# Reading an antibody interface, swap by swap

The surface we wanted to understand was a patch of neighbouring helices and the loops beside them, where greasy side chains lay among charged ones. It belonged to methylated-DNA--[protein]-cysteine S-methyltransferase from the Parcubacteria group, and the binder covering it was an antibody Fv. Every structure here, and every effect on binding, came from computation rather than experiment.

Target sequence: MEKEISFTERVQHLVRKIPSGETRSYKEVAIAAGSPGAARAVGTIMRNNYIPDIPCHRVVRSDGNVGGYNRGGTSRKEELLKKEGVDI

Starting design: VH: EVQLVESGGGLVQPGGSLRLSCAASGFTFSYYAMNWVRQAPGKGLEWVGEILNILGTGTTHYAESVKGRFTISRDDSKNSLYLQMNSLKTEDTAVYYCARFPTEIDLELSESARKDPWGQGTTVTVSS VL: DIVMTQTPLSLSVTPGQPASISCKSSQSLKKIFGYYIFNWVLQKPGQSPQRLIYEASNRDSGVPDRFSGSGSGTDFTLKISRVEAEDVGVYYCMQLIDGYTFGQGTKLEIK

The two are predicted to dock like this:
């Protein structure tokens, strides 16, 4: 049987694949999920995500800004990234 | 089998309007962003615009050459994509294709992932 | 905007001989999640376009192994090791990273 997944599920799958110590931009996730113009939508999906094993904190803005985080705001996101060895 | 079938092309005068349709089958239409691409006679391919597949909204993006004149919409319950073309110009004369551009993540998750199909096209002629 | 420039725009090849098509992008195409989001598309005479190569180097289903894609950064190449009559058509490179843009096309003809 052929497997298909929604855009939201593709985004979640891709973000799950981001290794600890790395980040991807919202735009990079959108491109990989099949819609280069969907960076804002990726942001919405990340903000609405409370699935624990999806590392939403590893998705950042392409301008280098860390961006928001639905589990404690930007400060918490920065803390998690620093623990993982990300230069911020 | 994945199919895309365009319709609604025809002859129209400059300044006129035309609505194109694309019927999709063989895949879960609501899972994919959809695109319009056109090809003027004897010319190369030109992307026209996209409509996204996100959270009950169909956000659209357009090539600058058609912005403000063309509107893309979709009806996921009918597996249909539309292109409303207004204020048509002679340079809009082309064969119009609808297309799905699945990514490699789609191919990784679907063992029988497919050809990236294009429709057969529908011809729009804008002429006095 | 990323501009894709193909060379040559027209190519006439004796059957059985190799062909090579270059596509240069105006900006380096970075890998996205390990992949180039870059395709080659073939439009045979009287037909709709169809994907030939995805991710710069992977042949689509049913594409003969005489077709190969390669490249990185700004420089991508499609090669046909031995051209056959069925290979005639127009070849387009296509990037999907920043908007969607196509090269101008390379018309392949049999000499």
């Amino acid at each position: 049987m052929e497997k298909e997944i929604s855009f939201t599920e593709r985004v979640q799958h891709l973000v799950r694949k981001i290794p600890s110590g790395e980040t991807r931009s919202y735009k990079e996730v959108a491109i990989a999920a099949g819609s280069p113009g969907a960076a804002r939508a990726v942001g919405t999906i990340m903000r609405n995500n409370y699935i624990p094993d999806i590392p939403c904190h590893r998705v950042v803005r392409s301008d280098g800004n860390v961006g928001g985080y639905n589990r404690g705001g930007t400060s918490r996101k920065e803390e998690l990234l620093k623990k993982e060895g990300v230069d911020i | 089998e994945v199919q895309l079938v365009e319709s609604g092309g025809g002859l129209v005068q400059p300044g006129g309007s035309l609505r194109l349709s694309c019927a999709a089958s063989g895949f879960t239409f609501s899972y994919y962003a959809m695109n319009w691409v056109r090809q003027a006679p004897g010319k190369g391919l030109e992307w026209v615009g996209e409509i996204l597949n996100i959270l009950g909204t169909g956000t659209t993006h357009y090539a600058e050459s058609v912005k403000g004149r063309f509107t893309i919409s979709r009806d996921d319950s009918k597996n249909s994509l539309y292109l409303q073309m207004n204020s048509l110009k002679t340079e809009d004369t082309a064969v119009y294709y609808c297309a799905r551009f699945p990514t490699e993540i789609d191919l990784e998750l679907s063992e029988s992932a497919r050809k990236d199909p294009w429709g057969q096209g529908t011809t729009v002629t804008v002429s006095s | 905007d990323i501009v894709m420039t193909q060379t040559p725009l027209s190519l006439s090849v004796t059957p059985g001989q190799p062909a090579s098509i270059s596509c240069k992008s105006s900006q380096s195409l970075k890998k996205i999640f390990g992949y180039y989001i870059f395709n080659w598309v073939l439009q045979k005479p009287g037909q709709s376009p169809q994907r030939l190569i995805y991710e710069a180097s992977n042949r689509d289903s049913g594409v003969p192994d005489r077709f190969s894609g390669s490249g990185s950064g700004t420089d991508f190449t499609l090669k046909i090791s031995r051209v056959e009559a069925e290979d005639v058509g127009v070849y387009y490179c296509m990037q999907l990273i920043d908007g969607y843009t196509f090269g101008q096309g390379t018309k392949l003809e049999i000499k």

Numbering ran sequentially along each chain, without an antibody scheme. Each candidate was made from the best design so far, the incumbent, and compared with it.

## 1. Light F33W

We began in CDR-L1, where light F33 nestled among target L14, I18, R24, V29 and A32. With tryptophan in its place, predicted affinity was far lower.

The candidate could not be placed reliably on the target, so we had no new contacts to read. A largely hydrophobic pocket that suited a single ring probably lacked room for a double one.

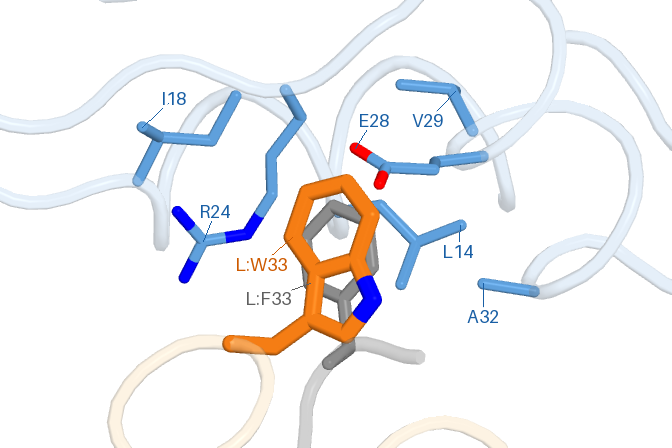
Light F33W is shown with the old side chain in gray, the new one in orange, and target L14, I18, R24, E28, V29 and A32 in blue. Dashes in these pictures mark polar contacts in a single prediction; the text follows the consensus of the predictions, so the two can differ.

## 2. Heavy T28D/light D98R

Heavy T28, in CDR-H1, hydrogen-bonded to target E4, while light D98, in CDR-L3, formed a salt bridge with target K27. Swapping them for aspartate and arginine, respectively, left the candidate far behind in the prediction.

No dependable binding arrangement emerged. Each swap put a like charge beside the old partner, so repulsion was plausible at either site.

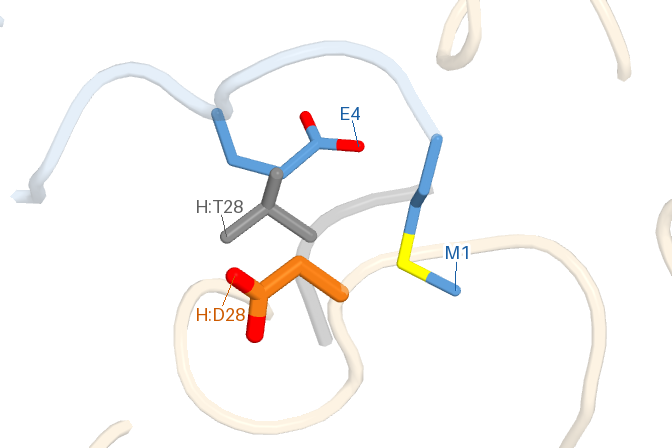
Heavy T28D appears beside target M1 and E4.

## 3. Heavy S112M/light D98R

Here the same charge reversal opposite target K27 came with methionine at heavy S112, a CDR-H3 residue that only grazed target E2. The pair was predicted to impair binding.

The placement was again uncertain. Suspicion fell on the shared light D98R, which gave up an acid facing a lysine, although that swap was never tested alone.

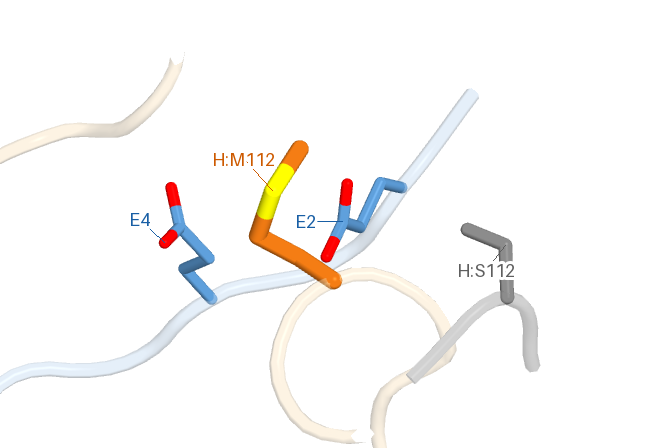
Heavy S112M is laid onto the earlier design's pose, near target E2 and E4.

## 4. Heavy Y31H/I105M

Heavy Y31, in CDR-H1, lay against target E4, I5 and S6, and its backbone hydrogen-bonded to target R10. Heavy I105, in CDR-H3, rested on target R10, H13 and L14. When they became histidine and methionine, the modelled interaction got weaker.

Without a trustworthy complex, contacts could not explain the result, and either swap might have been responsible.

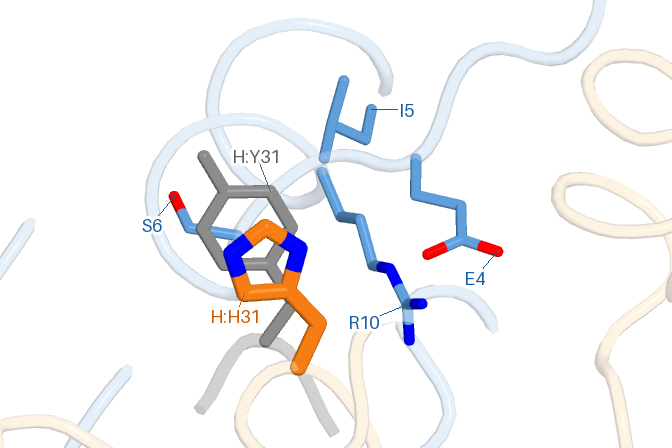
Heavy Y31H is drawn with target E4, I5, S6 and R10.

## 5. Heavy Y31S

This candidate replaced only the tyrosine lying along target E4, I5 and S6, using serine. It came out ahead in the prediction and became the incumbent, so heavy S31 was carried forward.

The serine hydrogen-bonded to the backbone of target I5 and kept the backbone bond to target R10. Nearby, heavy T28 traded its bonds with target E4 for the backbone of target E2, while heavy T103 lost its packing on target G34. A small polar group able to reach the main chain apparently suited this loop better than a broad ring.

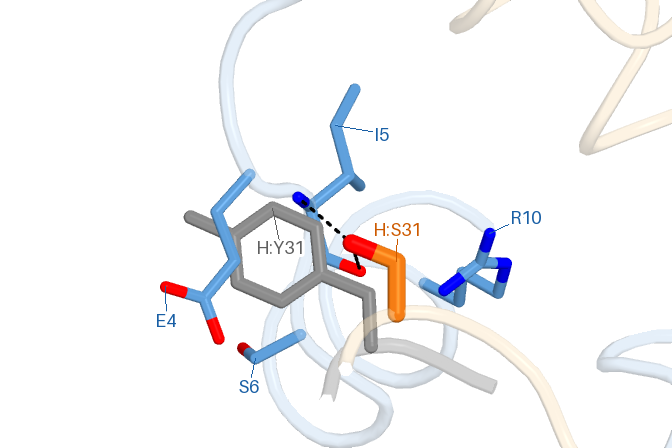
Heavy Y31S sits beside target E4, I5, S6 and R10.

## 6. Light Y35F/I97L

Light Y35, in CDR-L1, had no lasting contact with the target, and light I97, in CDR-L3, leaned on target I31. With phenylalanine and leucine there, the candidate was expected to be a weaker binder than the incumbent.

The phenylalanine remained unengaged, and the leucine only brushed target I31. Moving the side chain's branch point may have loosened the fit, though the missing tyrosine hydroxyl could also have mattered.

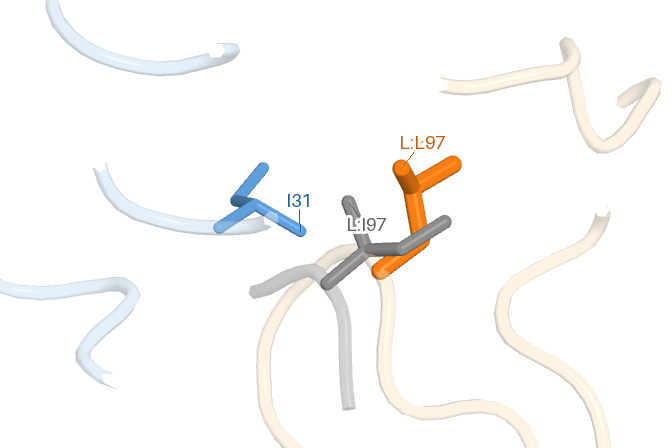
Light I97L faces target I31.

## 7. Heavy I54F/light Y35E

Heavy I54, in CDR-H2, sat against target F7 and A41. It became phenylalanine, while the unengaged light Y35 became glutamate. Predicted affinity was lower.

The new ring touched the same target residues, and the glutamate found no steady partner. Those unchanged contacts did not explain the decline.

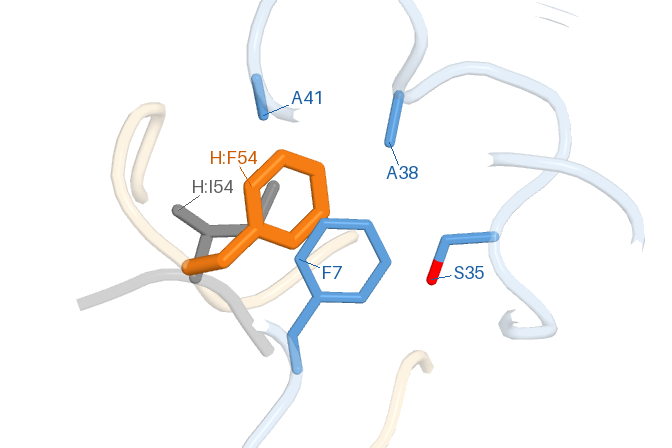
Heavy I54F is shown among target F7, S35, A38 and A41.

## 8. Light F33W/Y35A

Tryptophan returned to light F33, in the pocket of target L14, I18, R24, V29 and A32, now with alanine replacing the nearby, uninvolved light Y35. The modelled interaction got much weaker.

No reliable pose was found. Trimming a neighbour had failed to rescue the tryptophan, consistent with the target's pocket itself setting the size limit.

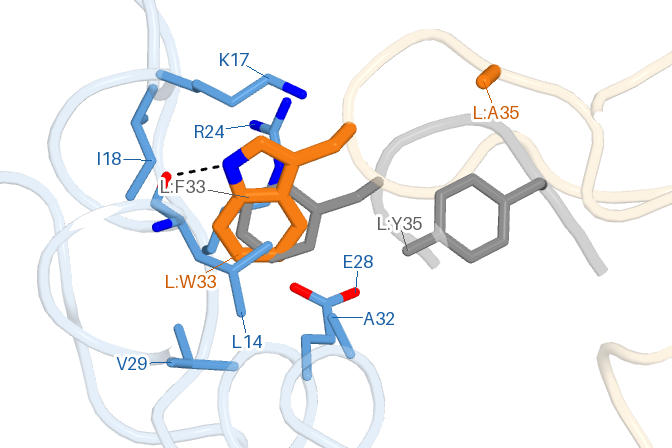
Light F33W/Y35A appears with target L14, K17, I18, R24, E28, V29 and A32.

## 9. Heavy I105D/S112R

In the incumbent, heavy I105 rested on target H13 and L14, and heavy S112 hydrogen-bonded to target E2. Putting aspartate and arginine at these CDR-H3 positions was predicted to impair binding severely.

The complex was too uncertain to inspect. Burying a carboxylate against a leucine would cost it its surrounding water, a plausible explanation, but we could not separate that from the arginine's effect.

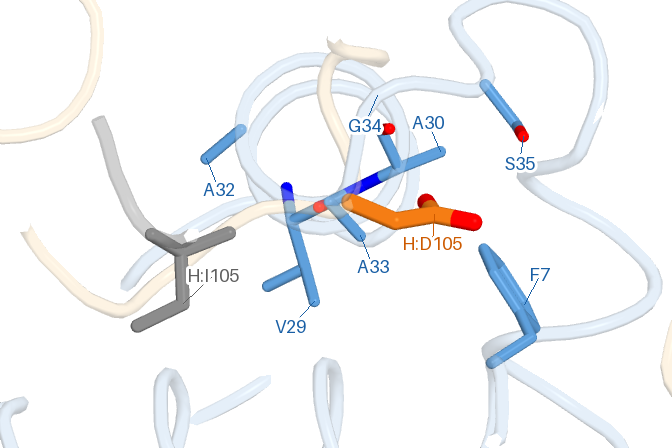
Heavy I105D is overlaid on the earlier design's pose, with target F7, V29, A30, A32, A33, G34 and S35.

## 10. Light I32W/I97W

Both of these light-chain isoleucines touched target I31, and light I32, in CDR-L1, also reached target E28 and A32. With tryptophan at each, the candidate came out far behind in the prediction.

It settled into no convincing position. Large rings converging on the same helix may simply have crowded it, though neither swap was isolated.

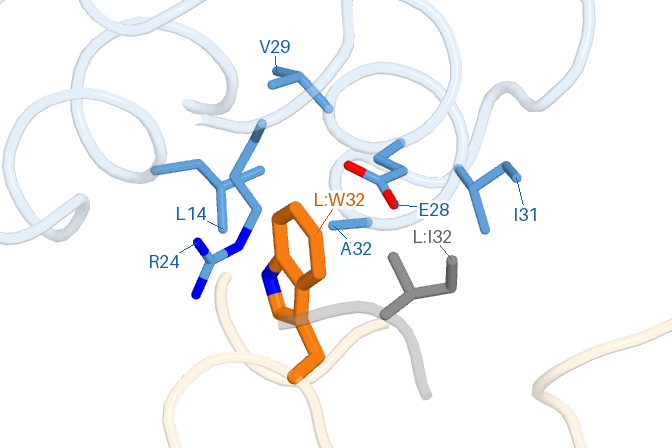
Light I32W is drawn near target L14, R24, E28, V29, I31 and A32.

## 11. Heavy P102S/I105L

Back in CDR-H3, serine replaced heavy P102, which had no consistent target contact, and leucine replaced heavy I105, which lay on target H13 and L14. Predicted affinity was higher, and both swaps passed into the new incumbent.

Heavy S102 just grazed target G34. Heavy L105 now lay against target A32, their backbones hydrogen-bonded. Heavy E104 gained packing and a salt bridge with target R10, and the backbone of light I97 bonded to target K27. Meanwhile, heavy T28, S110 and S112 each lost hydrogen bonding to target E2.

This looked like a loop reseating itself. Removing proline's backbone constraint may have allowed the shift, or leucine's shape may have favored it, so the credit belonged to the pair.

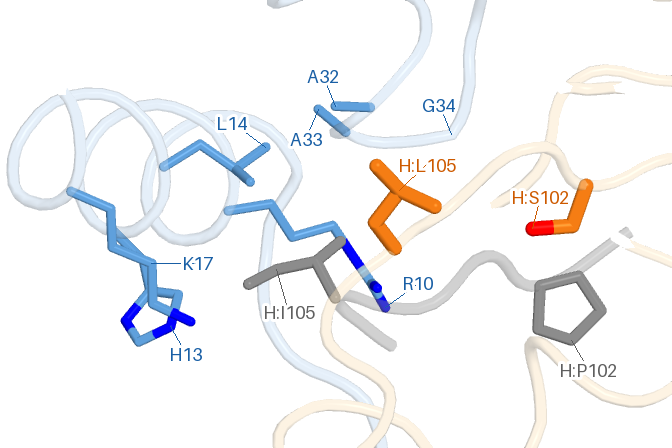
Heavy P102S/I105L is shown with target R10, H13, L14, K17, A32, A33 and G34.

## 12. Heavy E104D/E108D

Heavy E104 lay against target R10 and A33 and formed a salt bridge with that arginine, whereas heavy E108 skimmed target H13. Shortening both to aspartate made the modelled interaction weaker.

Heavy D104 kept the salt bridge and bonded to the backbone of target G34, but the packing disappeared. Heavy D108 had no stable partner, and heavy L109 came off target H13. Since charge was preserved, side-chain length probably mattered at one or both sites.

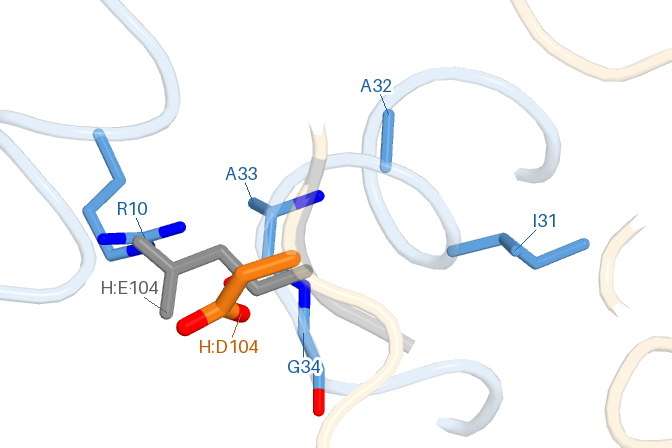
Heavy E104D appears alongside target R10, I31, A32, A33 and G34.

## 13. Heavy E108L

Here heavy E108, with its glancing contact on target H13, changed alone to leucine. The candidate was expected to be a much weaker binder.

The leucine did settle against that histidine, and hydrogen bonds appeared from heavy T28 to target E4 and from the heavy S112 backbone to target E2. But in CDR-H2, heavy I54 lost target F7, and heavy L55 lost target A41 and T44. The local gain seemed to have shifted the antibody at the expense of more valuable packing elsewhere.

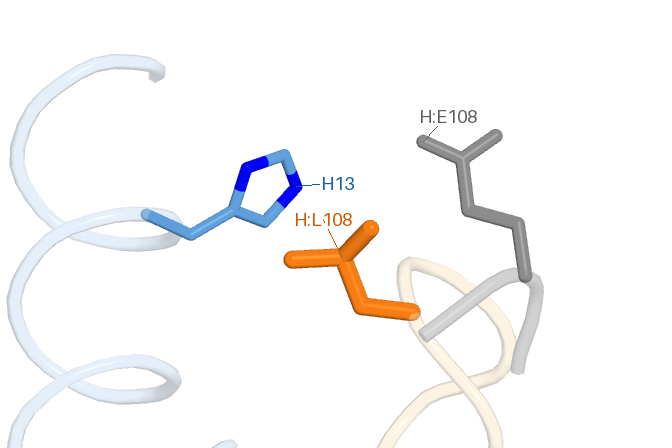
Heavy E108L sits next to target H13.

## 14. Heavy S110V/light K31Y

Heavy S110, in CDR-H3, made only marginal contact with target R10, as did light K31, in CDR-L1, with target E28. With valine and tyrosine in their places, predicted affinity was far lower.

No credible pose remained to explain it. The serine may have helped shape its loop, or the lysine may have offered longer-range attraction to the target glutamate.

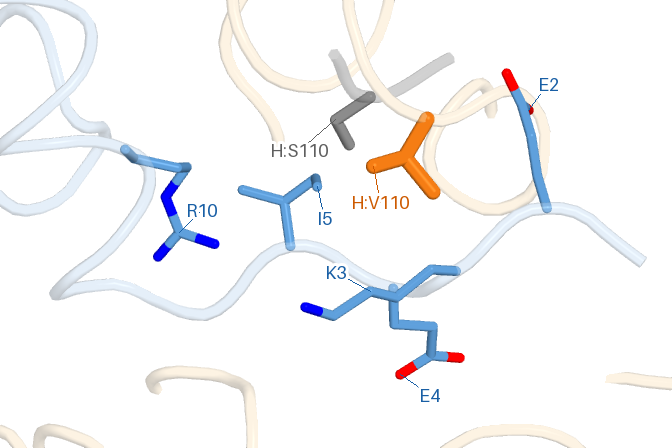
Heavy S110V is drawn with target E2, K3, E4, I5 and R10.

## 15. Heavy A33F/E111Q

Heavy A33, in CDR-H1, scarcely reached target S35, and heavy E111, in CDR-H3, brushed target K3. Swapping them for phenylalanine and glutamine was predicted to improve binding, and this candidate became the incumbent.

The new ring lay against target F7, G34 and S35, while the glutamine made no persistent contact. Heavy E50 gained a hydrogen bond to target S35, heavy S102 closed onto target G34, and heavy T103 bonded to that glycine backbone to backbone. Heavy L55 lost target A41, and light I97 lost its bond to target K27. Filling a gap with the ring was an attractive explanation, although removing the glutamate's charge could have contributed.

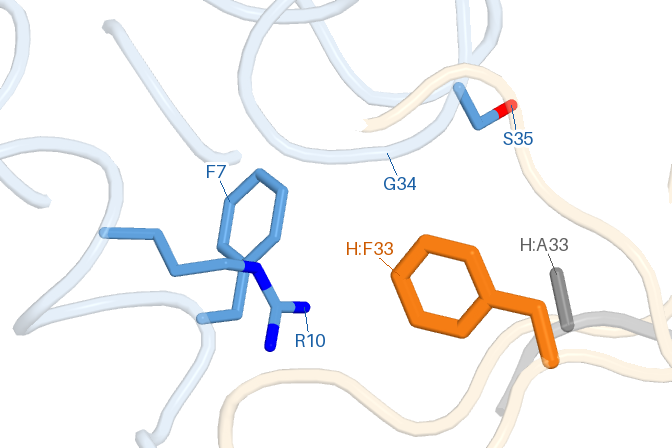
Heavy A33F is shown against target F7, R10, G34 and S35.

## What this target wanted

That incumbent was the best design overall. It carried heavy Y31S/A33F/P102S/I105L/E111Q with an unchanged light chain, and it came out far ahead of the start in the prediction, with a confidently modelled interface.

Final design: VH: EVQLVESGGGLVQPGGSLRLSCAASGFTFSSYFMNWVRQAPGKGLEWVGEILNILGTGTTHYAESVKGRFTISRDDSKNSLYLQMNSLKTEDTAVYYCARFSTELDLELSQSARKDPWGQGTTVTVSS VL: DIVMTQTPLSLSVTPGQPASISCKSSQSLKKIFGYYIFNWVLQKPGQSPQRLIYEASNRDSGVPDRFSGSGSGTDFTLKISRVEAEDVGVYYCMQLIDGYTFGQGTKLEIK

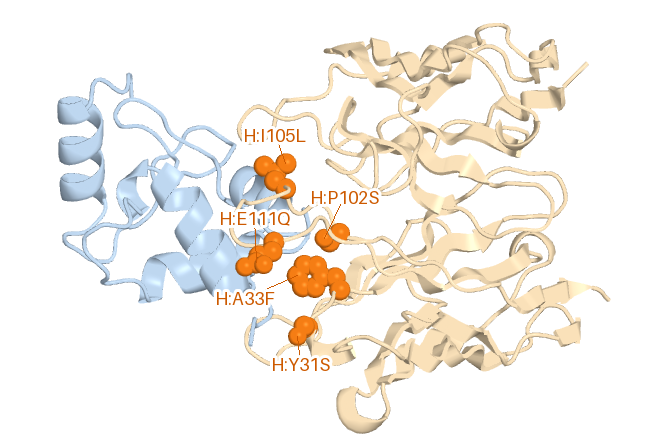
The whole final complex shows the target in pale blue, the binder in pale orange, and the side chains that differ from the start as orange spheres.

On the light chain, the predictions favored keeping closely fitted hydrophobic residues: phenylalanine at light 33 in the pocket around target L14 and V29, and isoleucines at light 32 and 97 against target I31. Complementary charges flanked them, with light D98 facing target K27 and light K30 facing target E28.

On the heavy chain, they favored a small polar residue at heavy 31 and an aliphatic CDR-H2, with heavy I54 and L55 covering target F7, A41 and T44. Paired swaps supported an aromatic ring at heavy 33, serine at heavy 102 and leucine at heavy 105. In that arrangement, CDR-H3 hydrogen-bonded along the target backbone between I31 and S35, while heavy E104 offered both length and charge to target R10.

The predictions argued against tryptophan in the light chain's hydrophobic cluster and, less directly, against like charges facing target E4 or K27, an acid at heavy 105, and shortening heavy E104 and E108 together. They also disfavored leucine at heavy 108, where a new local contact came with a looser modelled hold by CDR-H2.